# Side-chain substitutions in a minibinder against a Bacteroidota lipocalin-like protein

The binder covered a face of the target built mostly from β-strands and edged by loops, where threonines and hydrophobic side chains lay beside acidic ones. The target was a lipocalin-like domain-containing protein from Bacteroidota, and the 87-residue minibinder met this face chiefly through its first and third helices.

Target sequence: MKSKLFSLALLILIIAGCKKEDETSTPIAPVGCSSILPNKLSVKVDGQSWCADQTCFGDLAIVMTINGINSNGSTLTLELDDFTPGTYPINQDQNHILYTSSLAMAYESTNSNAGTLVITSNDTTSNLIKGTINSTLHNPLGGDVALTEGTFSIYYTE

Starting binder: DDDDDDRREYRRDLRLAIAELQSEAASFLLFAKASGSKPIDEFRRRFEREVDGLAEYFEKRYNEDAGDKLRARAERFIENLEEHLSN

Here is the predicted structure of the unmutated complex.
């Protein structure tokens, strides 16, 4: 049923995609990494600064999920199986990352090129988790993007 | 072992649903910026219809709690979006 979920979302997508814009099939670069939000999520995407300056929040259920949206329409989603201090792999089965570019190209972490997650702290009294990420993500059609210097500091809800 | 497969399928379905909702919120933000208009009520109505469809899928495929959890996650997206646009 995964295709049904894709189909539903595609039908509702991209009012901006209906515009005739002469100048661009080029990706919109992320607007700088300055955010006033209390939750912080930032990374370099192929060396370009990116931060979740429009929306940034996290939730703990069975896994820790961290979501961010940049003002250029790109998004980053972390699905963390590990949320206690330590160093862990990022891949398709354990600690997953999804990056969607401003052109709706989705890149995800893979088992063949695992990344690294570091949880530096998780204060369960204040529900504040902090850590770092580095990972090369893949799209079958778009190739790879490198996430480097990724950091997060998230007050999560339960 | 069957429980592990069901849990893995649930996680992938949830991952995809949240990604689609996040992409829809991002698309609205681009539209609002480009047009100079903030038709938040129209967007909310469309967003809520999409959430209802996804929640119904989770409820039927898994259970009522799965549908409720999807709705809770989606409500946080719309709440954050509205707070940002009000500033």
């Amino acid at each position: 049923m995964k295709s049904k979920l894709f189909s539903l979302a595609l039908l509702i997508l991209i009012i901006a995609g209906c515009k005739k814009e002469d100048e661009t099939s080029t990706p919109i670069a992320p607007v700088g990494c300055s955010s006033i939000l209390p939750n912080k999520l930032s990374v370099k995407v192929d060396g370009q600064s990116w931060c979740a300056d429009q929306t940034c929040f996290g939730d703990l259920a069975i896994v820790m999920t961290i979501n961010g949206i940049n003002s250029n329409g790109s998004t980053l989603t972390l699905e963390l199986d590990d949320f206690t201090p330590g160093t862990y792999p990022i891949n398709q089965d354990q600690n997953h990352i999804l990056y969607t570019s401003s052109l709706a190209m989705a890149y995800e972490s893979t088992n063949s090129n695992a990344g690294t997650l570091v949880i530096t702290s998780n204060d369960t009294t204040s529900n504040l988790i902090k850590g770092t990420i580095n990972s090369t993500l893949h799209n079958p059609l778009g190739g790879d993007v490198a996430l480097t210097e990724g950091t997060f500091s998230i007050y999560y809800t339960e | 072992d069957d429980d592990d497969d069901d849990r893995r399928e649930y996680r992938r379905d949830l991952r995809l649903a949240i990604a689609e909702l996040q992409s829809e919120a991002a698309s609205f933000l681009l539209f609002a910026k480009a047009s100079g208009s903030k038709p938040i009520d129209e967007f909310r109505r469309r967003f809520e219809r999409e959430v209802d469809g996804l929640a119904e899928y989770f409820e039927k495929r898994y259970n009522e709690d799965a549908g409720d959890k999807l709705r809770a996650r989606a409500e946080r997206f719309i709440e954050n979006l509205e707070e940002h646009l009000s500033n």

All structures and reported effects on binding came from computation, not experiment. Each step was made on, and compared with, the best design so far, called the working design.

## Step 1: Gln22Val

Gln22Val ranked far better and was carried forward. In helix 1, the glutamine had lain against target Ile69 and Thr75, hydrogen-bonding to Thr75 and Thr77. Valine gave up those bonds but still rested on Thr75. The binder resettled, bringing its Leu81 and His84 onto target Phe57, while its Arg73 left target Asp59. A compact nonpolar side chain may have let both helices seat better.

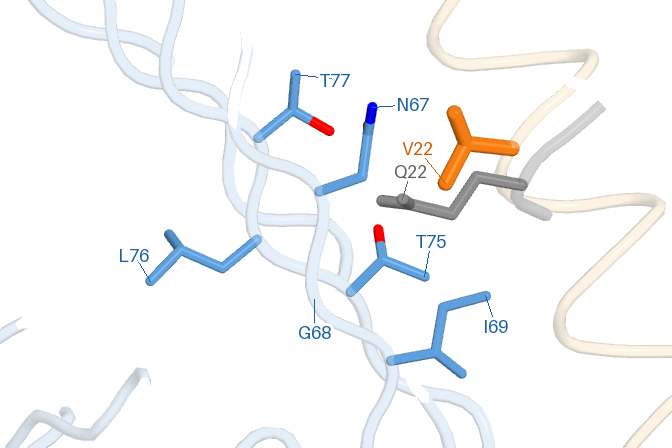
Gln22Val near target Asn67, Ile69, Thr75 and Thr77, with the old side chain gray, the new one orange and target residues blue. Here and below, any dashes link polar atoms that lie close in one sampled model; the text counts only contacts that most of the models share.

## Step 2: Phe77Leu + Asn80Tyr

This pair was predicted to be strongly deleterious and was dropped. Both helix 3 residues had contacted target Phe57, with binder Phe77 also reaching target Asn67. The variant could not be placed reliably, so neither the smaller leucine nor the bulkier tyrosine could be blamed alone.

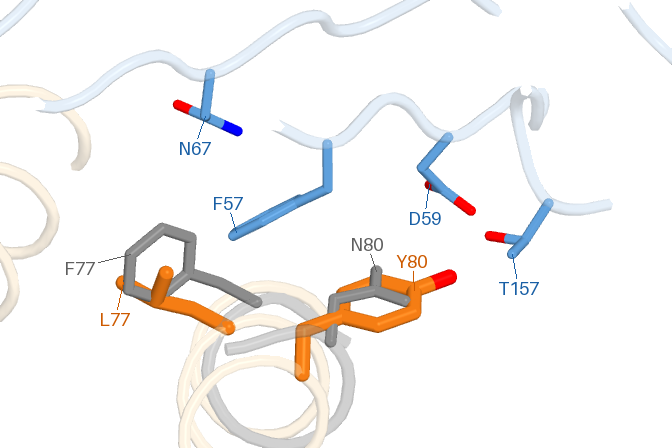
Phe77Leu + Asn80Tyr laid onto the earlier pose, near target Phe57, Asp59, Asn67 and Thr157.

## Step 3: Arg73Gln + Phe77Leu

Arg73Gln + Phe77Leu was far inferior by the score. Neutral glutamine lay against target Asp59, whereas arginine had formed a salt bridge with target Glu79. Leucine kept target Phe57 but lost Asn67, and binder Asn80, Leu81 and His84 all left Phe57. Either substitution might have loosened helix 3.

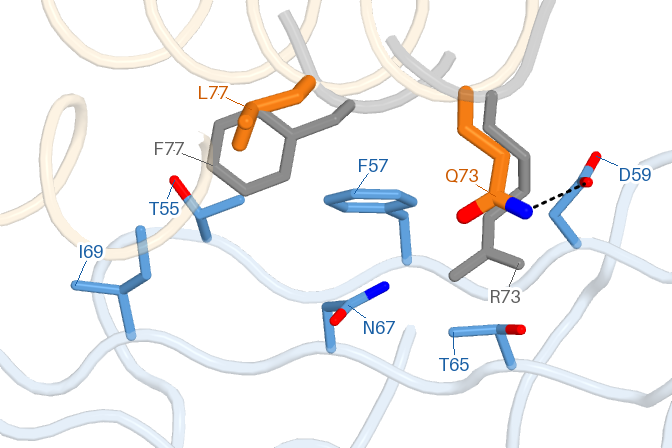
Arg73Gln + Phe77Leu near target Phe57, Asp59 and Asn67, with the old binder laid onto the new pose.

## Step 4: Arg8Glu + Arg12Phe

With Arg8Glu + Arg12Phe, the design was expected to be a weaker binder. These helix 1 arginines had paired with target Asp93 and Glu108, respectively. The glutamate found no lasting partner, the phenylalanine only grazed Glu108, and binder Arg11 lost its bridge to target Glu79. Removing positive charge beside acidic residues was the likely cost.

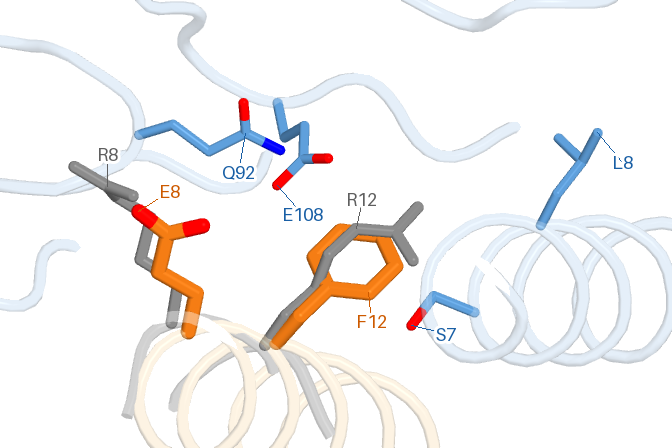
Arg8Glu + Arg12Phe near target Gln92 and Glu108, with the old binder laid onto the new pose.

## Step 5: Asn80Phe

Asn80Phe made the design far less likely to bind, by the model. The asparagine had sat against target Phe57, and with phenylalanine no dependable binding arrangement emerged. Aromatic rings often pair well, but this position may have offered too little room.

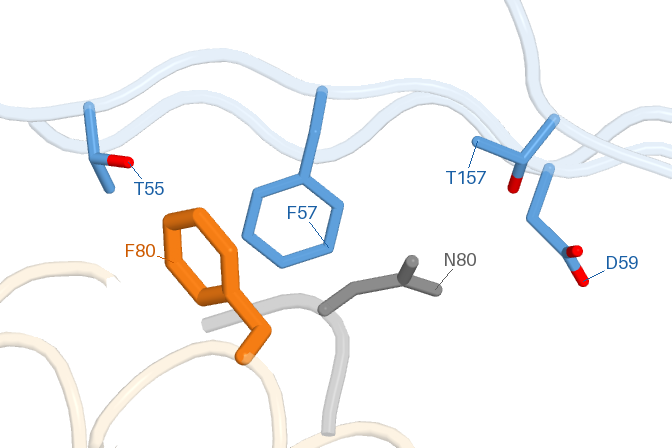
Asn80Phe laid onto the earlier pose, near target Thr55, Phe57, Asp59 and Thr157.

## Step 6: Asn80Glu

Asn80Glu ranked far worse. Glutamate still touched target Phe57, but binder Leu81 and His84 lost that ring and binder Phe77 lost target Asn67, despite new hydrogen bonds elsewhere. Like phenylalanine, glutamate is larger than asparagine, which suggested that extra size here displaced helix 3.

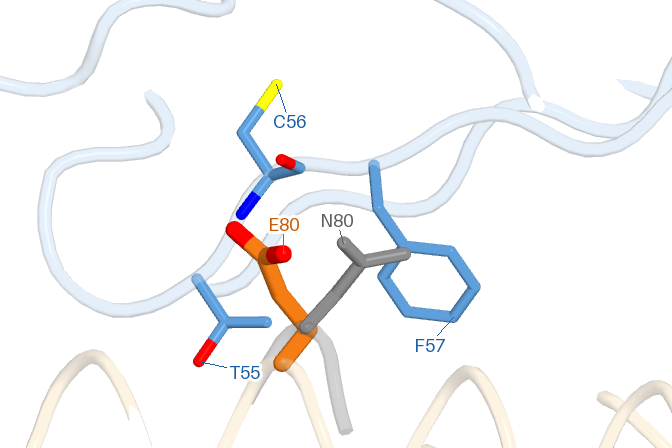
Asn80Glu near target Thr55, Cys56 and Phe57, with the old binder laid onto the new pose.

## Step 7: Arg15Phe + Ser23Ala

Arg15Phe + Ser23Ala was predicted to be beneficial, and both helix 1 substitutions joined the working design. The arginine had bridged to target Glu79, hydrogen-bonded to the Gln92 backbone and leaned on His96. Phenylalanine instead spread across target Thr77, Glu79, His96, Ile97 and Leu98, a patch with nonpolar surface for a ring to cover. Position 23 merely traded a glancing contact with target Thr100 for one with Thr75.

As the binder adjusted, its Arg12 reached target His96 and its Ala19 reached target Thr77. The ring was the more plausible source of the gain, but neither substitution was tested alone.

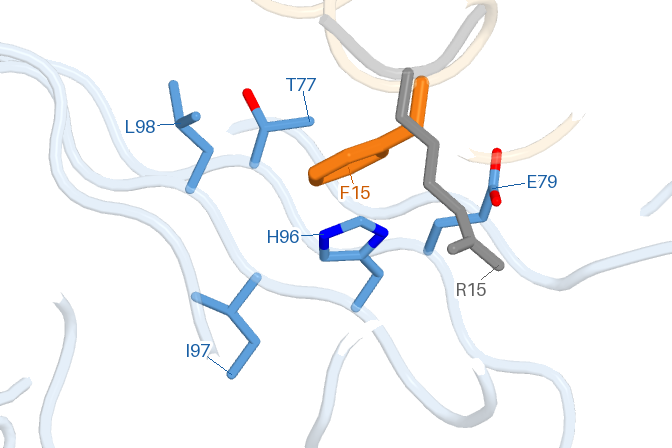
Arg15Phe near target Thr77, Glu79, His96, Ile97 and Leu98, with the old binder laid onto the new pose.

## Step 8: Ala26Thr

The Ala26Thr variant was expected to be a much weaker binder. In helix 1, alanine had fitted against target Ile69 and Gly73, while threonine met Gly73 and Thr75. Binder Ala19 came off target Thr77, and binder Leu30 off target Asn72. Glycine allows a very close approach, so the branched side chain probably wedged the helix away.

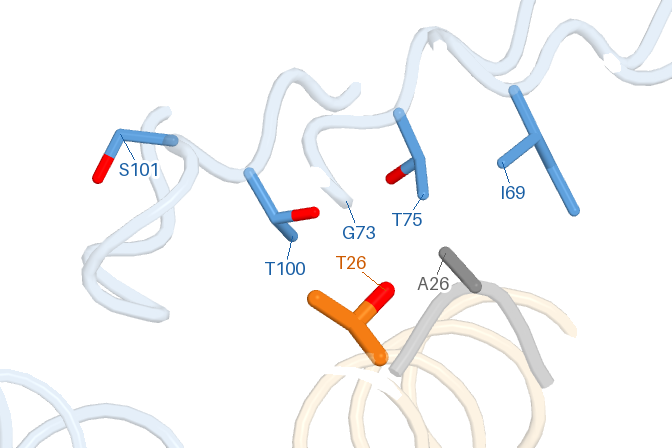
Ala26Thr near target Ile69, Gly73, Thr75 and Thr100.

## Step 9: Arg12Leu

Arg12Leu was predicted to be highly deleterious. Arginine had lain along target His96 and paired with Glu108, whereas leucine made no persistent contact. Binder Phe15 and Ala19 also lost target Thr77. Together with step 4, this suggested that the position needed reach and positive charge.

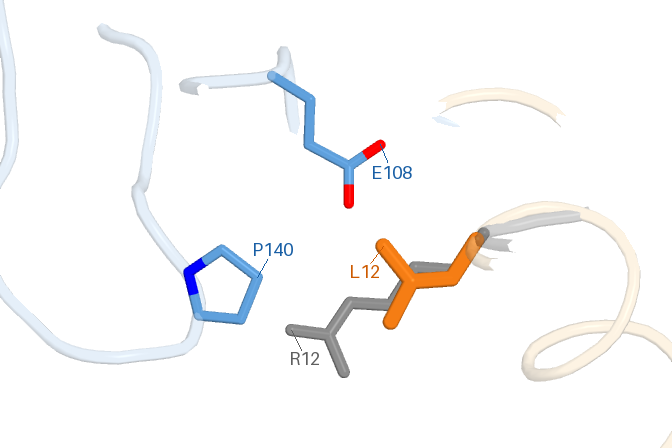
Arg12Leu near target Glu108 and Pro140, with the old binder laid onto the new pose.

## Step 10: Leu16Ile + Leu81Gly

Leu16Ile + Leu81Gly ranked far worse. Binder Leu16 had touched target Leu11, and binder Leu81 had touched target Phe57. The variant's placement was too uncertain to read contacts from. Glycine removes a side chain and tends to destabilize helices, making it the likelier cause, though isoleucine could have contributed.

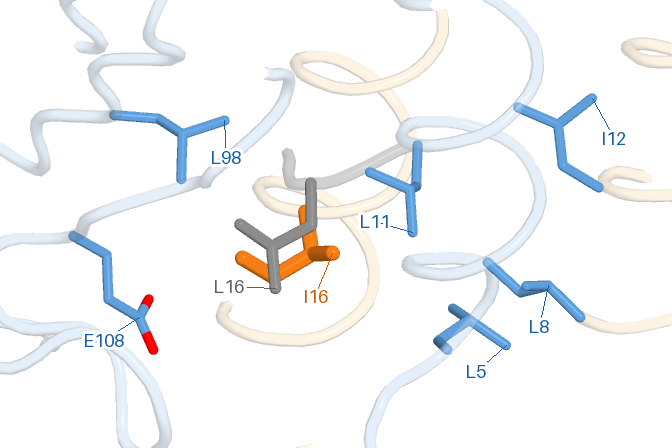
Leu16Ile near target Leu8, Leu11, Leu98 and Glu108.

## Step 11: Phe15Glu + Ala34Glu

By the model, Phe15Glu + Ala34Glu left the design much less likely to bind. The ring's broad contact, including target Thr77 and Leu98, shrank to a brush with His96. Position 34 lost only faint contacts with target Glu21 and Asp22. Uncovering the patch and placing negative charge near target Glu79 probably mattered most, although the pairing prevented a firm assignment.

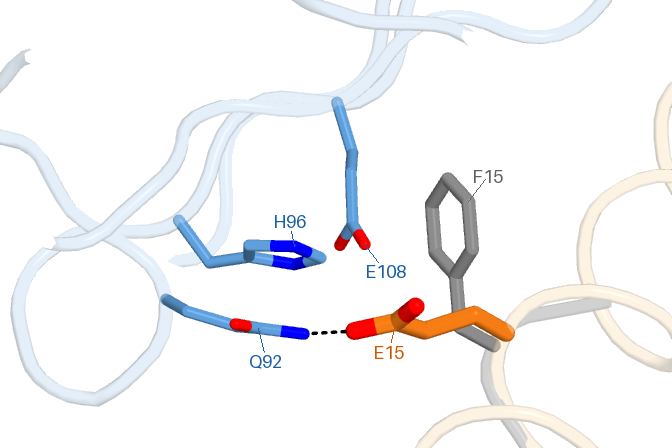
Phe15Glu near target Gln92, His96 and Glu108, with the old binder laid onto the new pose.

## Step 12: Leu81Lys

Leu81Lys was greatly inferior by the score. Leucine had rested on target Phe57, but lysine only skimmed target Thr55. The binder moved, and its Phe15 and Ala19 lost target Thr77. Like the glycine variant, this pointed to a need for a nonpolar side chain beside Phe57.

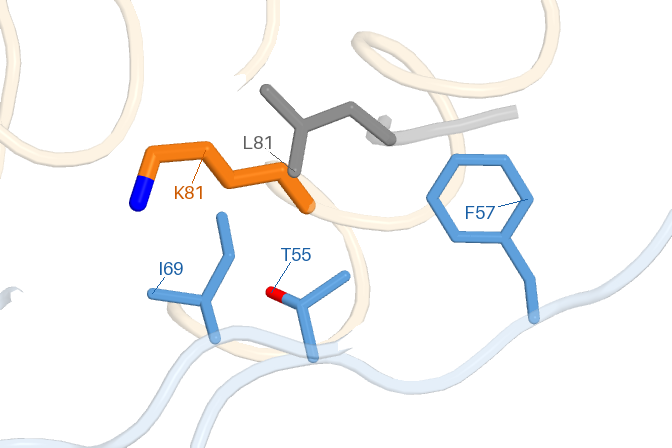
Leu81Lys near target Thr55, Phe57 and Ile69.

## Step 13: Phe77Met

Phe77Met was predicted to be about neutral, so the working design kept phenylalanine. Methionine held target Phe57 while giving up Asn67. A flexible hydrophobic side chain could apparently stand in for the ring. Leucine here had only been tried in pairs, leaving its own effect unknown.

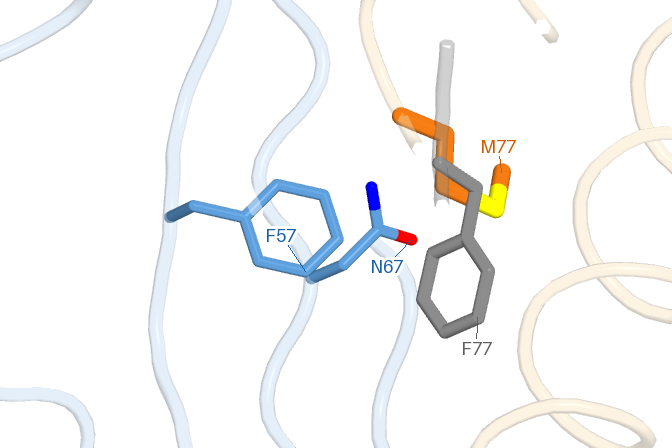
Phe77Met near target Phe57 and Asn67.

## Step 14: Arg11Ile

Arg11Ile ranked far worse. This helix 1 arginine had made a salt bridge with target Asp81 and a hydrogen bond to the Asp93 backbone. Isoleucine lay against target Ile62, Val63 and Glu79 instead, and binder Arg73 lost its bridge to Glu79. The new hydrophobic contacts apparently could not replace charge pairing in this acidic area.

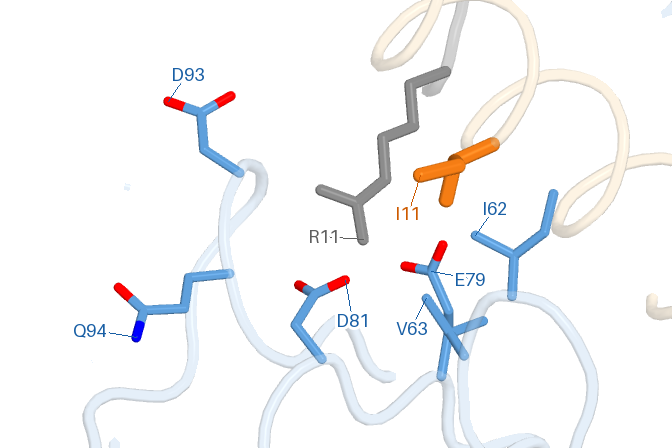
Arg11Ile near target Ile62, Val63, Glu79, Asp81 and Asp93.

## Step 15: Val22Leu

With Val22Leu, a far weaker binder was expected. Both side chains touched target Asn67, Ile69 and Thr75, so the local partners did not explain the result. However, binder Ala19 lost target Thr77, and binder Phe77 lost target Asn67. Leucine, like the original glutamine, may have been too long for close seating.

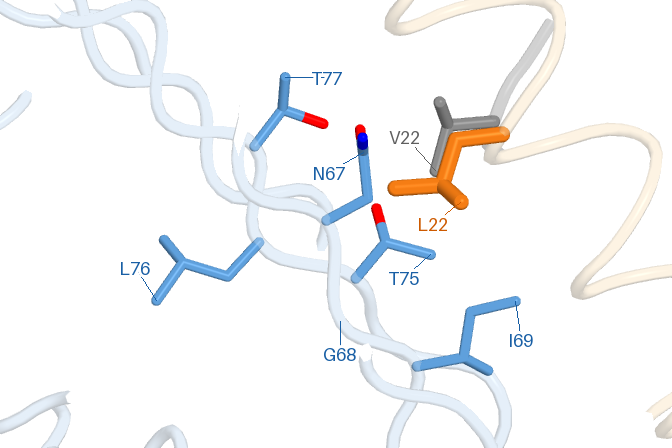
Val22Leu near target Asn67, Ile69, Thr75 and Thr77.

## Step 16: Arg12Gln + Phe77His

This combination was predicted to be severely deleterious. The arginine had engaged target His96 and Glu108, and the phenylalanine target Phe57 and Asn67. No trustworthy pose was found for the variant. Losing the charge fitted the earlier results at position 12, but the more polar histidine might also have hurt.

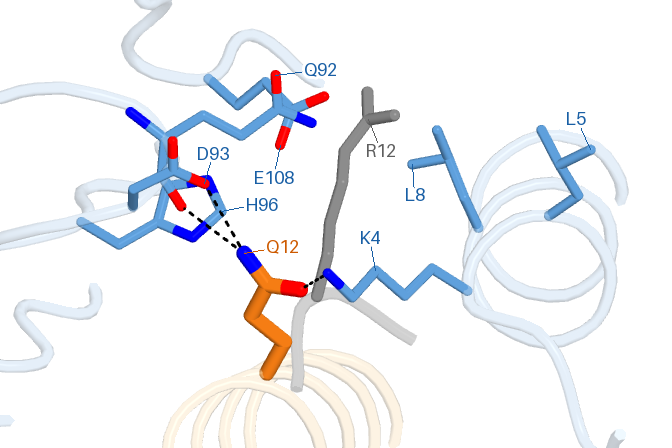
Arg12Gln near target Gln92, Asp93, His96 and Glu108.

## Step 17: Glu9Trp

Glu9Trp was superior by the score and entered the working design. In helix 1, glutamate had only brushed target Lys4, and tryptophan had no consistent target partner. The binder shifted, loosening the contacts of its Arg8 and Arg11 with target Asp93. The contacts did not account for the gain, though removing negative charge from a helix facing acidic residues might have helped.

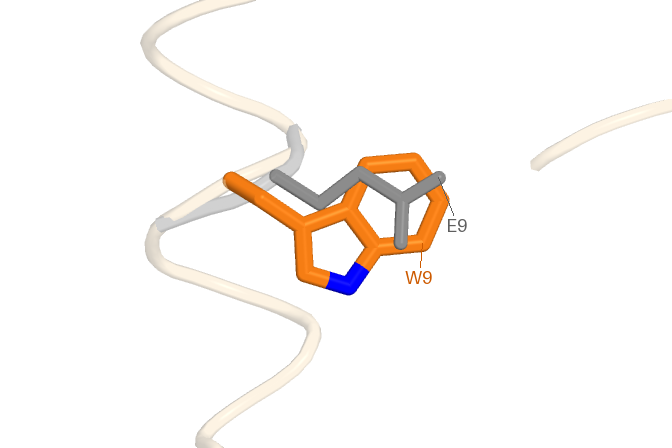
Glu9Trp, with the old binder laid onto the new pose and no target residue close enough to draw.

## Step 18: Asn80Phe

Asn80Phe, repeated on the updated working design, ranked worse and was not kept. Asparagine had touched target Phe57 and hydrogen-bonded to Thr157. The ring lay across target Thr55, Cys56 and Phe57 but could not make that bond, and binder Leu81 and His84 left Phe57. As with glutamate, a larger side chain seemed to displace its neighbors.

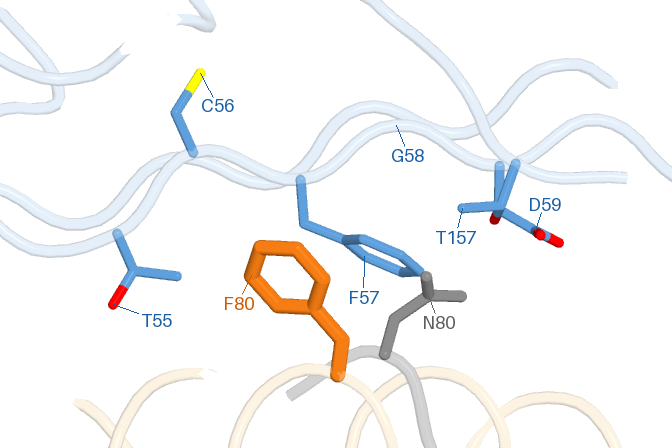
Asn80Phe near target Thr55, Cys56, Phe57 and Thr157.

## The resulting design

The best design carried Glu9Trp + Arg15Phe + Gln22Val + Ser23Ala. It ranked far better than the start, and its interface was predicted with confidence.

Final binder: DDDDDDRRWYRRDLFLAIAELVAEAASFLLFAKASGSKPIDEFRRRFEREVDGLAEYFEKRYNEDAGDKLRARAERFIENLEEHLSN

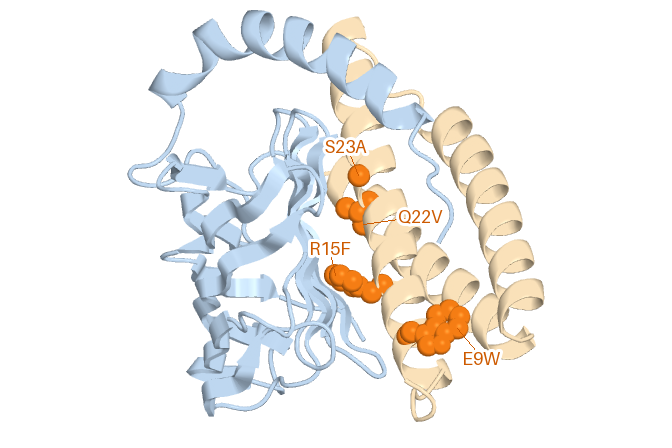
The final complex, with the target pale blue, the binder pale orange and side chains that differ from the start as orange spheres.

## What this target wants from a binder

Along helix 1, the predictions favored positive charge at one end, then a ring, then small side chains. Binder Arg8, Arg11 and Arg12 paired with target Asp93, Glu79, Asp81 and Glu108, and hydrophobic replacements at 11 or 12 were strongly disfavored. Binder Phe15 covered the patch around target His96 and Leu98. Binder Ala19, Val22, Ala23 and Ala26 lay close against the strands, and many poorly ranked variants lost the contact between Ala19 and target Thr77. Binder Trp9 was favored without a clear structural reason.

Along helix 3, the predictions favored a cluster around target Phe57: phenylalanine or methionine at binder position 77, a small polar asparagine at 80 and a nonpolar leucine at 81, with His84 alongside. Binder Arg73 and Arg76 added salt bridges to target Glu79 and Asp59.

The predictions argued against extra bulk at binder positions 22, 26 and 80, lysine at 81, and uncharged side chains at 11 and 12. They also disfavored glutamate at 8 or 15 and glycine at 81, although these appeared only in pairs. New local contacts seldom helped when they came at the expense of the fit along the rest of either helix.